The target is a type II toxin-antitoxin system RelE/ParE family toxin, possibly a single domain of it.

Target sequence: MAKITIKPQALSQFDEIVKSVIEFTGFETSGIRLQSDIFDKIEQIAFMPLSGRAREDGTRETFVRRYRIVYDYDRQADEVIILAIIHSSRLYPRL

Starting nanobody, numbered sequentially along the chain: DVQLQASGGGSVQAGGSLRLSCVASQNISDFYSLGWYRQVPGSQRERVALIYRGSALYAGSVEGRFTISRDNAKNSIYLQMNNLKPEDSAVYYCRAIGEGLYWGQGTQVTVSS

In silico complex, binder last:
Amino acid sequence: MAKITIKPQALSQFDEIVKSVIEFTGFETSGIRLQSDIFDKIEQIAFMPLSGRAREDGTRETFVRRYRIVYDYDRQADEVIILAIIHSSRLYPRL
Amino acid sequence: DVQLQASGGGSVQAGGSLRLSCVASQNISDFYSLGWYRQVPGSQRERVALIYRGSALYAGSVEGRFTISRDNAKNSIYLQMNNLKPEDSAVYYCRAIGEGLYWGQGTQVTVSS
Repeated sequence: MAKITIKPQALSQFDEIVKSVIEFTGFETSGIRLQSDIFDKIEQIAFMPLSGRAREDGTRETFVRRYRIVYDYDRQADEVIILAIIHSSRLYPRL
Repeated sequence: DVQLQASGGGSVQAGGSLRLSCVASQNISDFYSLGWYRQVPGSQRERVALIYRGSALYAGSVEGRFTISRDNAKNSIYLQMNNLKPEDSAVYYCRAIGEGLYWGQGTQVTVSS
């Protein structure tokens, strides 16, 4: 299982997503369930770091619900770095 | 590095209670999410209880019987498990999410019928 590091930008994006879901639905439990699903997917990435789709810039992506998780995998360090958590319709800029 | 130390497991008769504790090596107010998971050998780890933004979420199988709580002054997370059933037997893990995803060492819970 790879080590997980979550970049501050990705945490901020995630927090805004959860906040927006709670505001839209009116239910905190919707946000909590989304949090759980996203971080369960992040753990799955740690078990299988190469499972995400390779991107042209060398990063990888996978999806949970309507959200995209963009990450980098350092094979030497066996470390997954979560770069972004964004709605699947949004473009991820090249780093 | 963040370390989580889980304890409080043991053997109990069905209908009994246990309280699990998890102590963090840093201030738990810095984490976005805190939770308890469990695993039976040969199965995937499953969510039992989760705290996010002051609210709790429970698996349907434990709702009404288990209570997750936190004590920021003691850097601790708890799982109060009441009316235990044999199907609750598992290794229980605490988890924290902050700048990374951190797991505690497991504590065994065994419920006899």

All structures and binding outcomes described here are computed predictions, not measurements.

The first mutant combines Y52V, R53H and S55I in the binder's CDR2 and ranks worse than the starting design, which remains the parent (the best design so far). In the parent, Y52 lies against target F14, V18, I32 and Q35 and hydrogen-bonds to D15. R53 forms a salt bridge with target D15, and S55 hydrogen-bonds to target E28 while touching I32. The mutant cannot be placed reliably, and the loss cannot be assigned to any one edit.

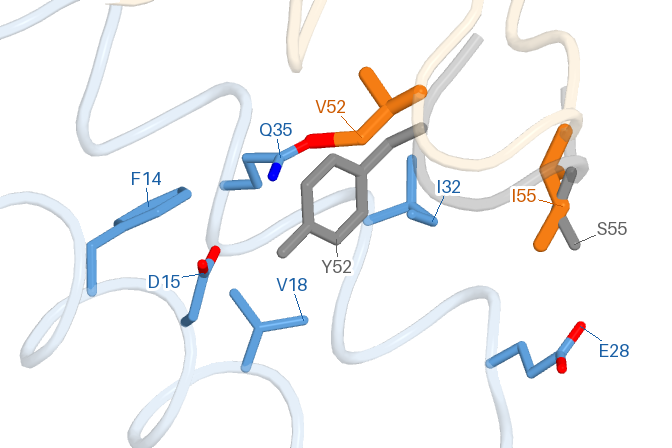
Y52V and S55I are shown with target F14, D15, V18, E28, I32 and Q35, with old side chains in gray, new ones in orange and target residues in blue. Dashes in these pictures mark polar contacts in a single prediction; the text goes by what most predictions agree on, which may be fewer bonds.

With Y52F, L57Y and G98N, the binder ranks better, and this mutant becomes the parent. Lacking the hydroxyl, F52 gives up the hydrogen bond to target D15, along with the F14 contact, but stays against V18, I32 and Q35. Y57 keeps target I32 and trades R33 for packing and a hydrogen bond with E28. In CDR3, N98 only grazes target I6 and L11, as glycine did. Elsewhere, binder Y32 gains target F14 and binder L101 gains F39, while some contacts with target S36 and D40 disappear. No single edit can take the credit.

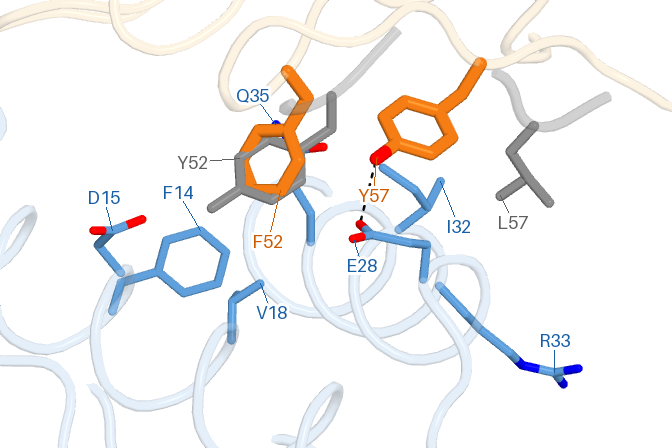
Y52F and L57Y are shown among target F14, D15, V18, E28, I32, R33 and Q35.

The CDR3 edit L101E ranks far worse. The parent's leucine rests against target I4, F39 and E43, whereas the mutant has no dependable docking position. A carboxylate is probably a poor fit here, since it would face both hydrophobic side chains and the like charge of target E43.

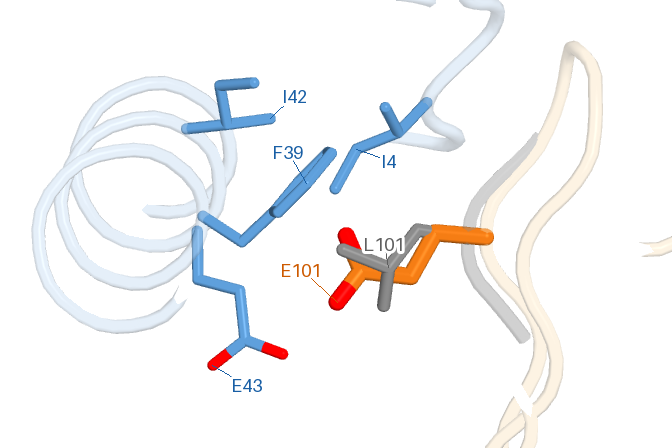
L101E is shown near target I4, F39, I42 and E43, with the mutant laid onto the parent's pose.

A mutant carrying Y57T, I97P and L101P ranks worse. The binder adopts a different pose, in which T57 loses the tyrosine's contacts with target E28 and only brushes I32 and S36. The two CDR3 prolines no longer pack on target F39: P97 just reaches target I4, and P101 just reaches M1. Proline may distort the loop as well as remove hydrophobic surface, but the edits are not tested separately.

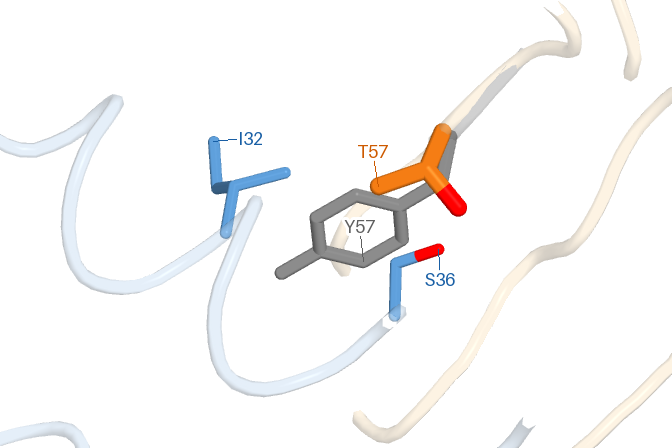
Y57T is shown near target I32 and S36, with the parent laid onto the new pose.

S55R leaves the ranking about the same, and the parent is kept. In this parent S55 makes no consistent contact with the target, while the longer arginine forms a salt bridge with target E28. The pair may gain little because water competes for both charges.

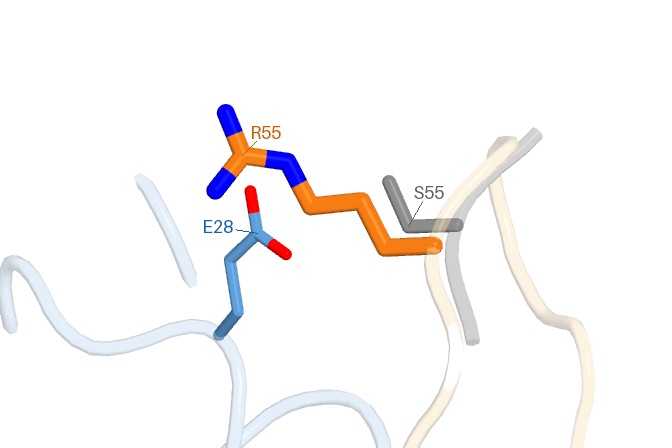
S55R is shown with target E28.

The CDR1 edit Y32F also ranks about level with the parent and is not carried forward. Both rings lie against target L11, F14 and D15. Phenylalanine loses the hydrogen bond to D15 but adds contact with target F39, suggesting that the hydroxyl is dispensable as long as the ring stays packed.

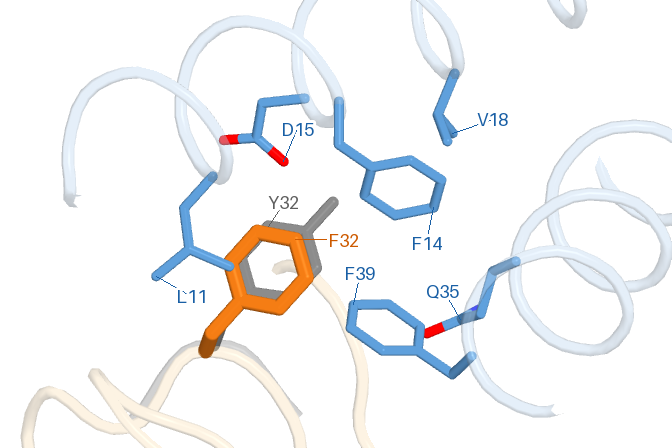
Y32F is shown among target L11, F14, D15, V18, Q35 and F39.

On its own, R53H ranks worse. Arginine forms a salt bridge with target D15 and lies along K19, whereas the shorter, mostly neutral histidine keeps only a hydrogen bond to D15. Binder Y32 gains target F39, but binder S33 loses its hydrogen bond to target Q35. The reach of arginine along this helix may be what histidine cannot replace.

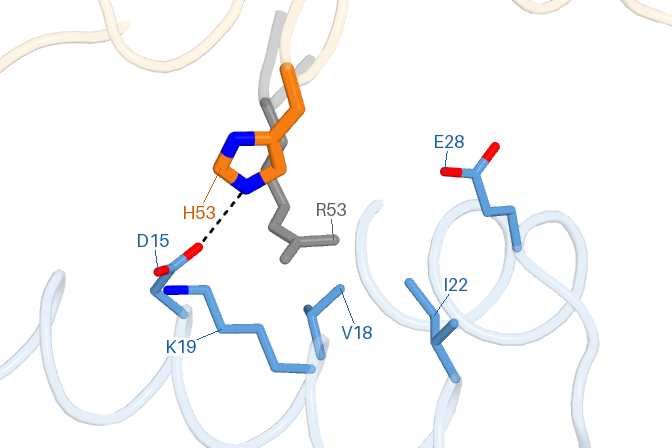
R53H is shown near target D15, V18, K19, I22 and E28.

Together, F52L, G100Y and L101N rank far worse. No reliable complex is predicted. The edits remove the aromatic ring from target V18, I32 and Q35, add bulk where glycine skims target I4, T5 and I6, and put a polar amide in place of the leucine on target I4 and F39. Any of these could contribute.

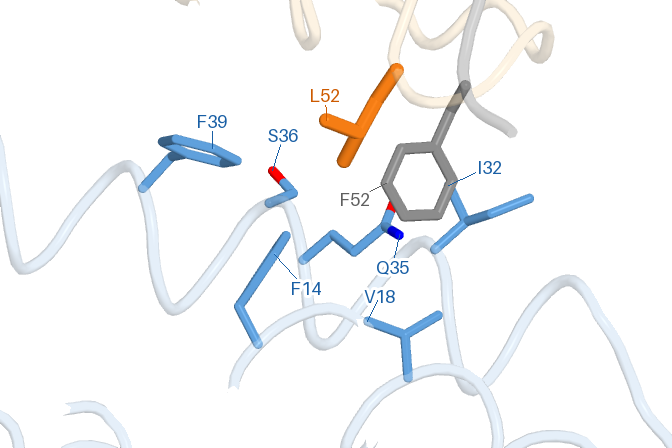
F52L is shown among target F14, V18, I32, Q35, S36 and F39.

G100R alone ranks worse. The parent's glycine makes only glancing contact with the target strand at I4, T5 and I6, yet with arginine the binder has no well-defined placement. Next door, binder E99 pairs backbone to backbone with target I6 in the starting design, so glycine may supply the room or loop shape that this close approach needs.

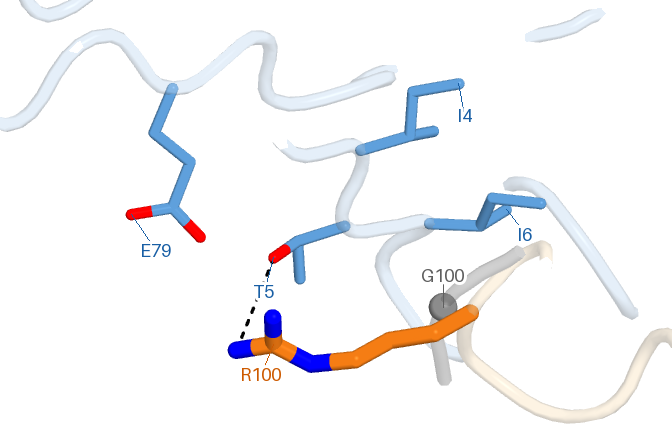
G100R is shown near target I4, T5, I6 and E79.

In CDR1, S33Y ranks worse. Serine's hydrogen bond to target Q35 gives way to ring packing on Q35 and F39, and binder L101 gains target I6. However, neighboring binder Y32 loses target F14 and its hydrogen bond to D15. The large ring probably crowds its neighbor, costing more than the new packing returns.

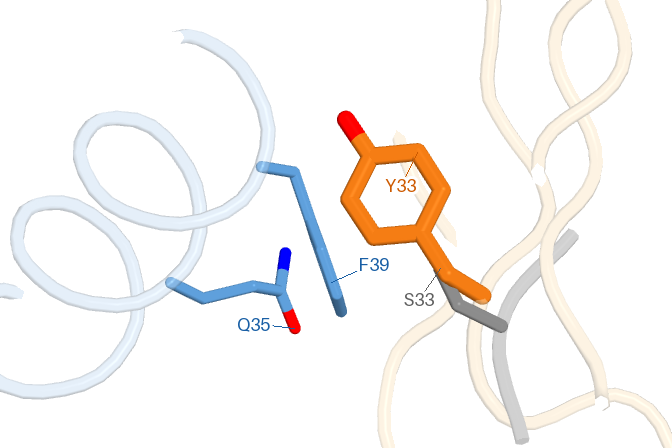
S33Y is shown with target Q35 and F39.

The combination of R53K, Y57H and I97L ranks far worse. In the parent these positions meet target D15 and K19, E28 and I32, and F39, respectively, but the mutant's position on the target is uncertain. Each edit keeps something of the original chemistry (charge, a ring or hydrophobicity), and it is unclear which change of shape matters.

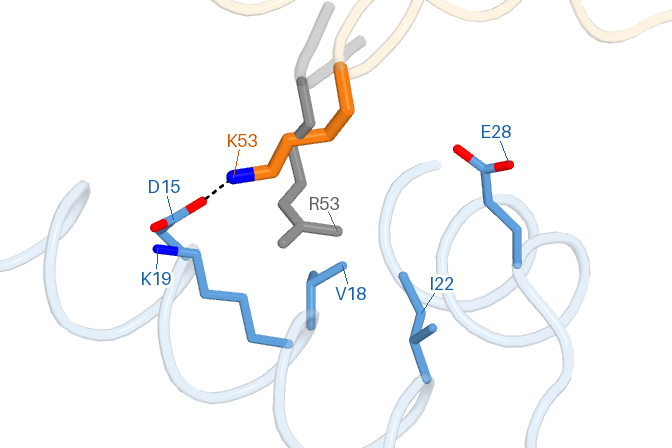
R53K is shown near target D15, V18, K19, I22 and E28.

For S33V the ranking is essentially unchanged, so the parent stays. Valine cannot make serine's hydrogen bond and hardly meets target Q35. Binder R95 gains a salt bridge with target E43 and binder L101 gains target I6, while binder Y32 loses target L11. Taken with S33Y, this suggests that small size matters more at position 33 than the hydrogen bond does.

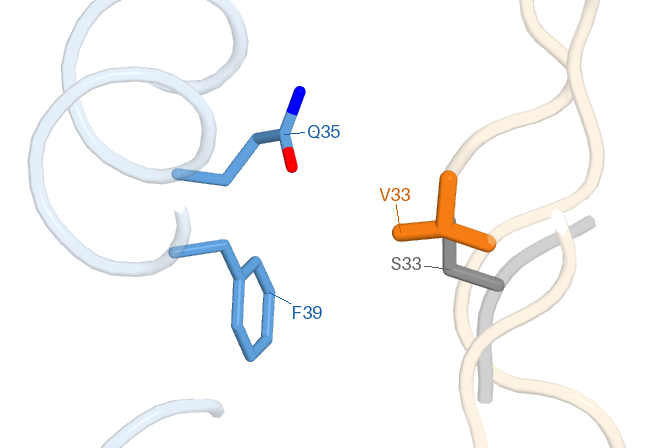
S33V is shown with target Q35 and F39.

Y57N ranks better and is adopted as the parent. Asparagine keeps the contact with target I32 but gives up tyrosine's packing and hydrogen bond with E28. Binder framework residue R47 exchanges its hydrogen bond to target S36 for packing on I32. A less bulky residue may let the binder settle more closely around I32, although the contacts alone do not establish this.

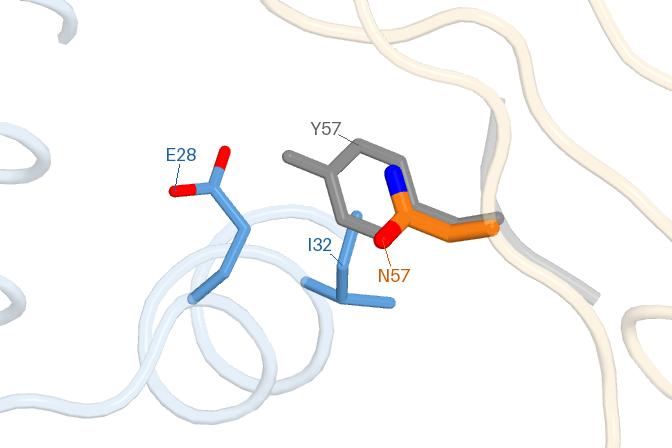
Y57N is shown with target E28 and I32.

Restoring the original glycine with N98G ranks far better, and this mutant becomes the parent. Either residue only skims target I6 and L11, and the contact changes appear in CDR2 instead. Binder F52 gains target E28 and G31. Binder R53 moves onto target I22, leaving both its salt bridge with D15 and its proximity to the like-charged K19. Glycine may allow a CDR3 conformation that seats the whole binder better. The result also suggests that the earlier three-edit gain came despite G98N.

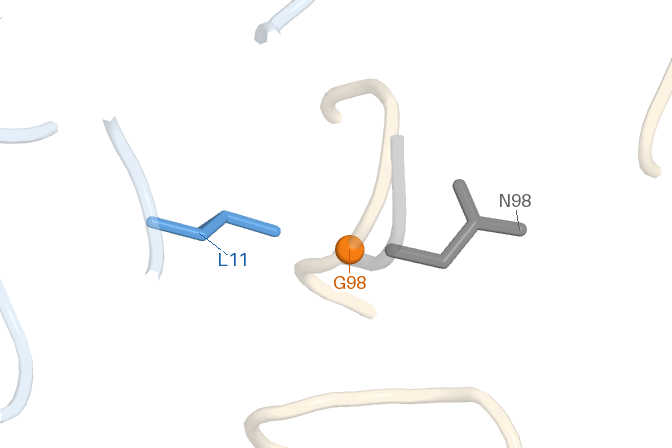
N98G is shown with target L11.

F52V ranks far worse. Phenylalanine spans target V18, E28, G31, I32 and Q35, of which valine reaches only I32 and Q35. Binder R53 leaves target I22, binder I97 loses target Q35, and binder L101 loses target I6. R53 regains its salt bridge with target D15, but this does not compensate. The ring appears to fill a space between the target's helices that valine is too small to occupy.

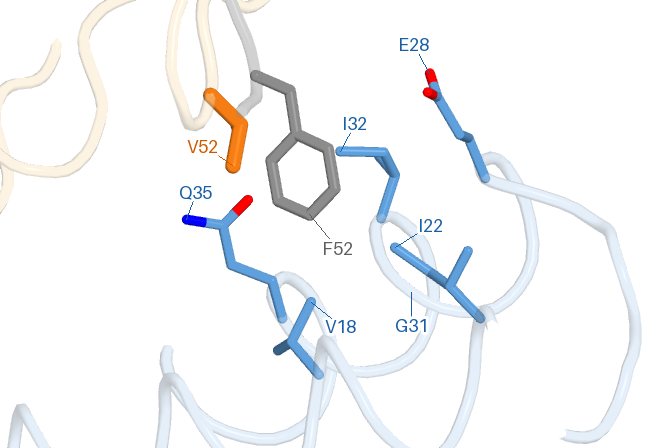
F52V is shown among target V18, I22, E28, G31, I32 and Q35.

Applied to the current parent, L101E again ranks far worse. Leucine here contacts target I4, I6, F39, I42 and E43. The mutant shifts to another pose, where glutamate lies against target K3 and hydrogen-bonds to the backbone of I4. The same result in two parents supports the inference that this largely hydrophobic patch excludes an acidic side chain.

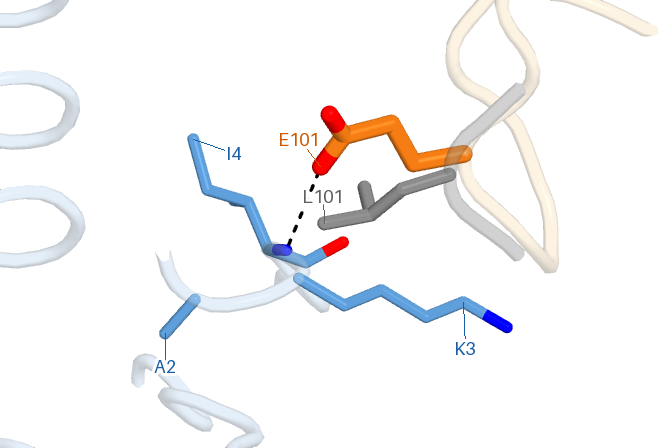
L101E is shown near target A2, K3 and I4, with the parent laid onto the new pose.

The CDR1 edit F31D ranks far worse. F31 has no persistent contact with the target, yet the mutant yields no convincing docked structure. The contacts do not explain this outcome. One possibility is that the ring supports the loop that presents binder Y32 and S33.

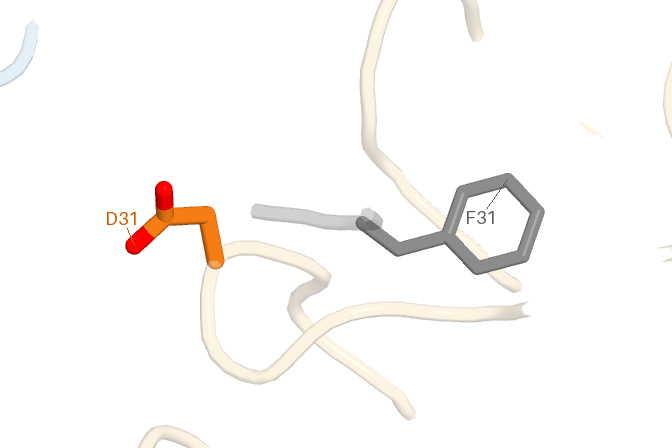
F31D is shown with the mutant laid onto the parent's pose, and no target residue is close enough to be drawn.

Removing a CDR2 side chain with R53G ranks far worse. Arginine rests on target I22, whereas glycine makes no lasting contact, and adjacent binder F52 loses target E28. Since this parent has no salt bridge from R53 to target D15, the likely cost is lost packing by the long side chain, perhaps together with a looser loop.

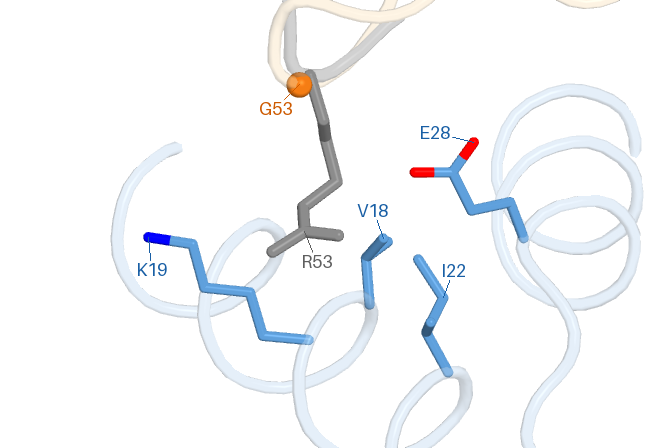
R53G is shown near target V18, K19, I22 and E28.

A mutant with S55R, G100H and L101E ranks far worse. Where serine only brushes target E28, R55 forms a salt bridge with it and lies against V18 and I32. H100 loses glycine's light contact with target I4 and I6, and E101 trades leucine's packing for a hydrogen bond to the backbone of target I4. Binder L50 also loses target I32. L101E is a large setback by itself and could account for the result, although the other edits may contribute.

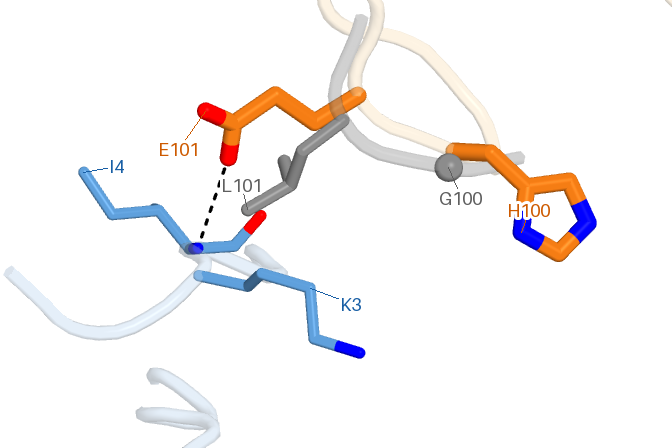
L101E and G100H are shown near target K3 and I4, with the parent laid onto the new pose.

The best design overall is the parent produced by N98G. It ranks far better than the starting design and has a confidently predicted interface. With position 98 back to glycine, it differs from the start only by Y52F and L57N.

Final sequence: DVQLQASGGGSVQAGGSLRLSCVASQNISDFYSLGWYRQVPGSQRERVALIFRGSANYAGSVEGRFTISRDNAKNSIYLQMNNLKPEDSAVYYCRAIGEGLYWGQGTQVTVSS

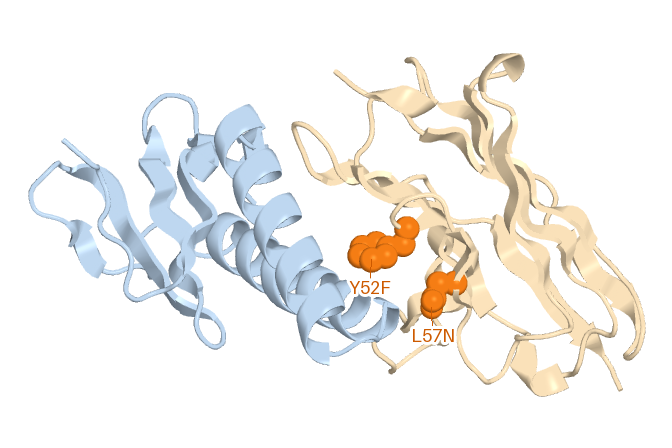
The whole final complex is shown with the target in pale blue, the binder in pale orange and the side chains that differ from the start as orange spheres.

The predictions favor a binder that covers two largely hydrophobic areas of this target. On the helical surface around target V18, G31, I32 and Q35, they favor an aromatic ring at binder position 52, as in F52. The long side chain of binder R53 covers target I22, and the compact N57 joins binder R47 and L50 around target I32. On the patch formed by target I4, I6, F39 and I42, they favor leucine at binder position 101, with I97 alongside on target Q35 and F39.

Around these anchors, binder E99 pairs through its backbone with target I6, and glycine is preferred on either side of it, at positions 98 and 100. Binder R95 and W103 make polar contacts with target E43. In CDR1, either tyrosine or phenylalanine at position 32 suits target F14 and D15, position 33 is best kept small, and F31 is best retained despite its lack of steady contact.

The predictions disfavor glutamate at binder position 101, aspartate at 31, valine at 52, histidine or glycine at 53, a bulky ring at 33, and added side chains at 98 or 100. Salt bridges to target D15 or E28 are not enough in themselves to improve predicted binding, and they do not make up for lost hydrophobic packing.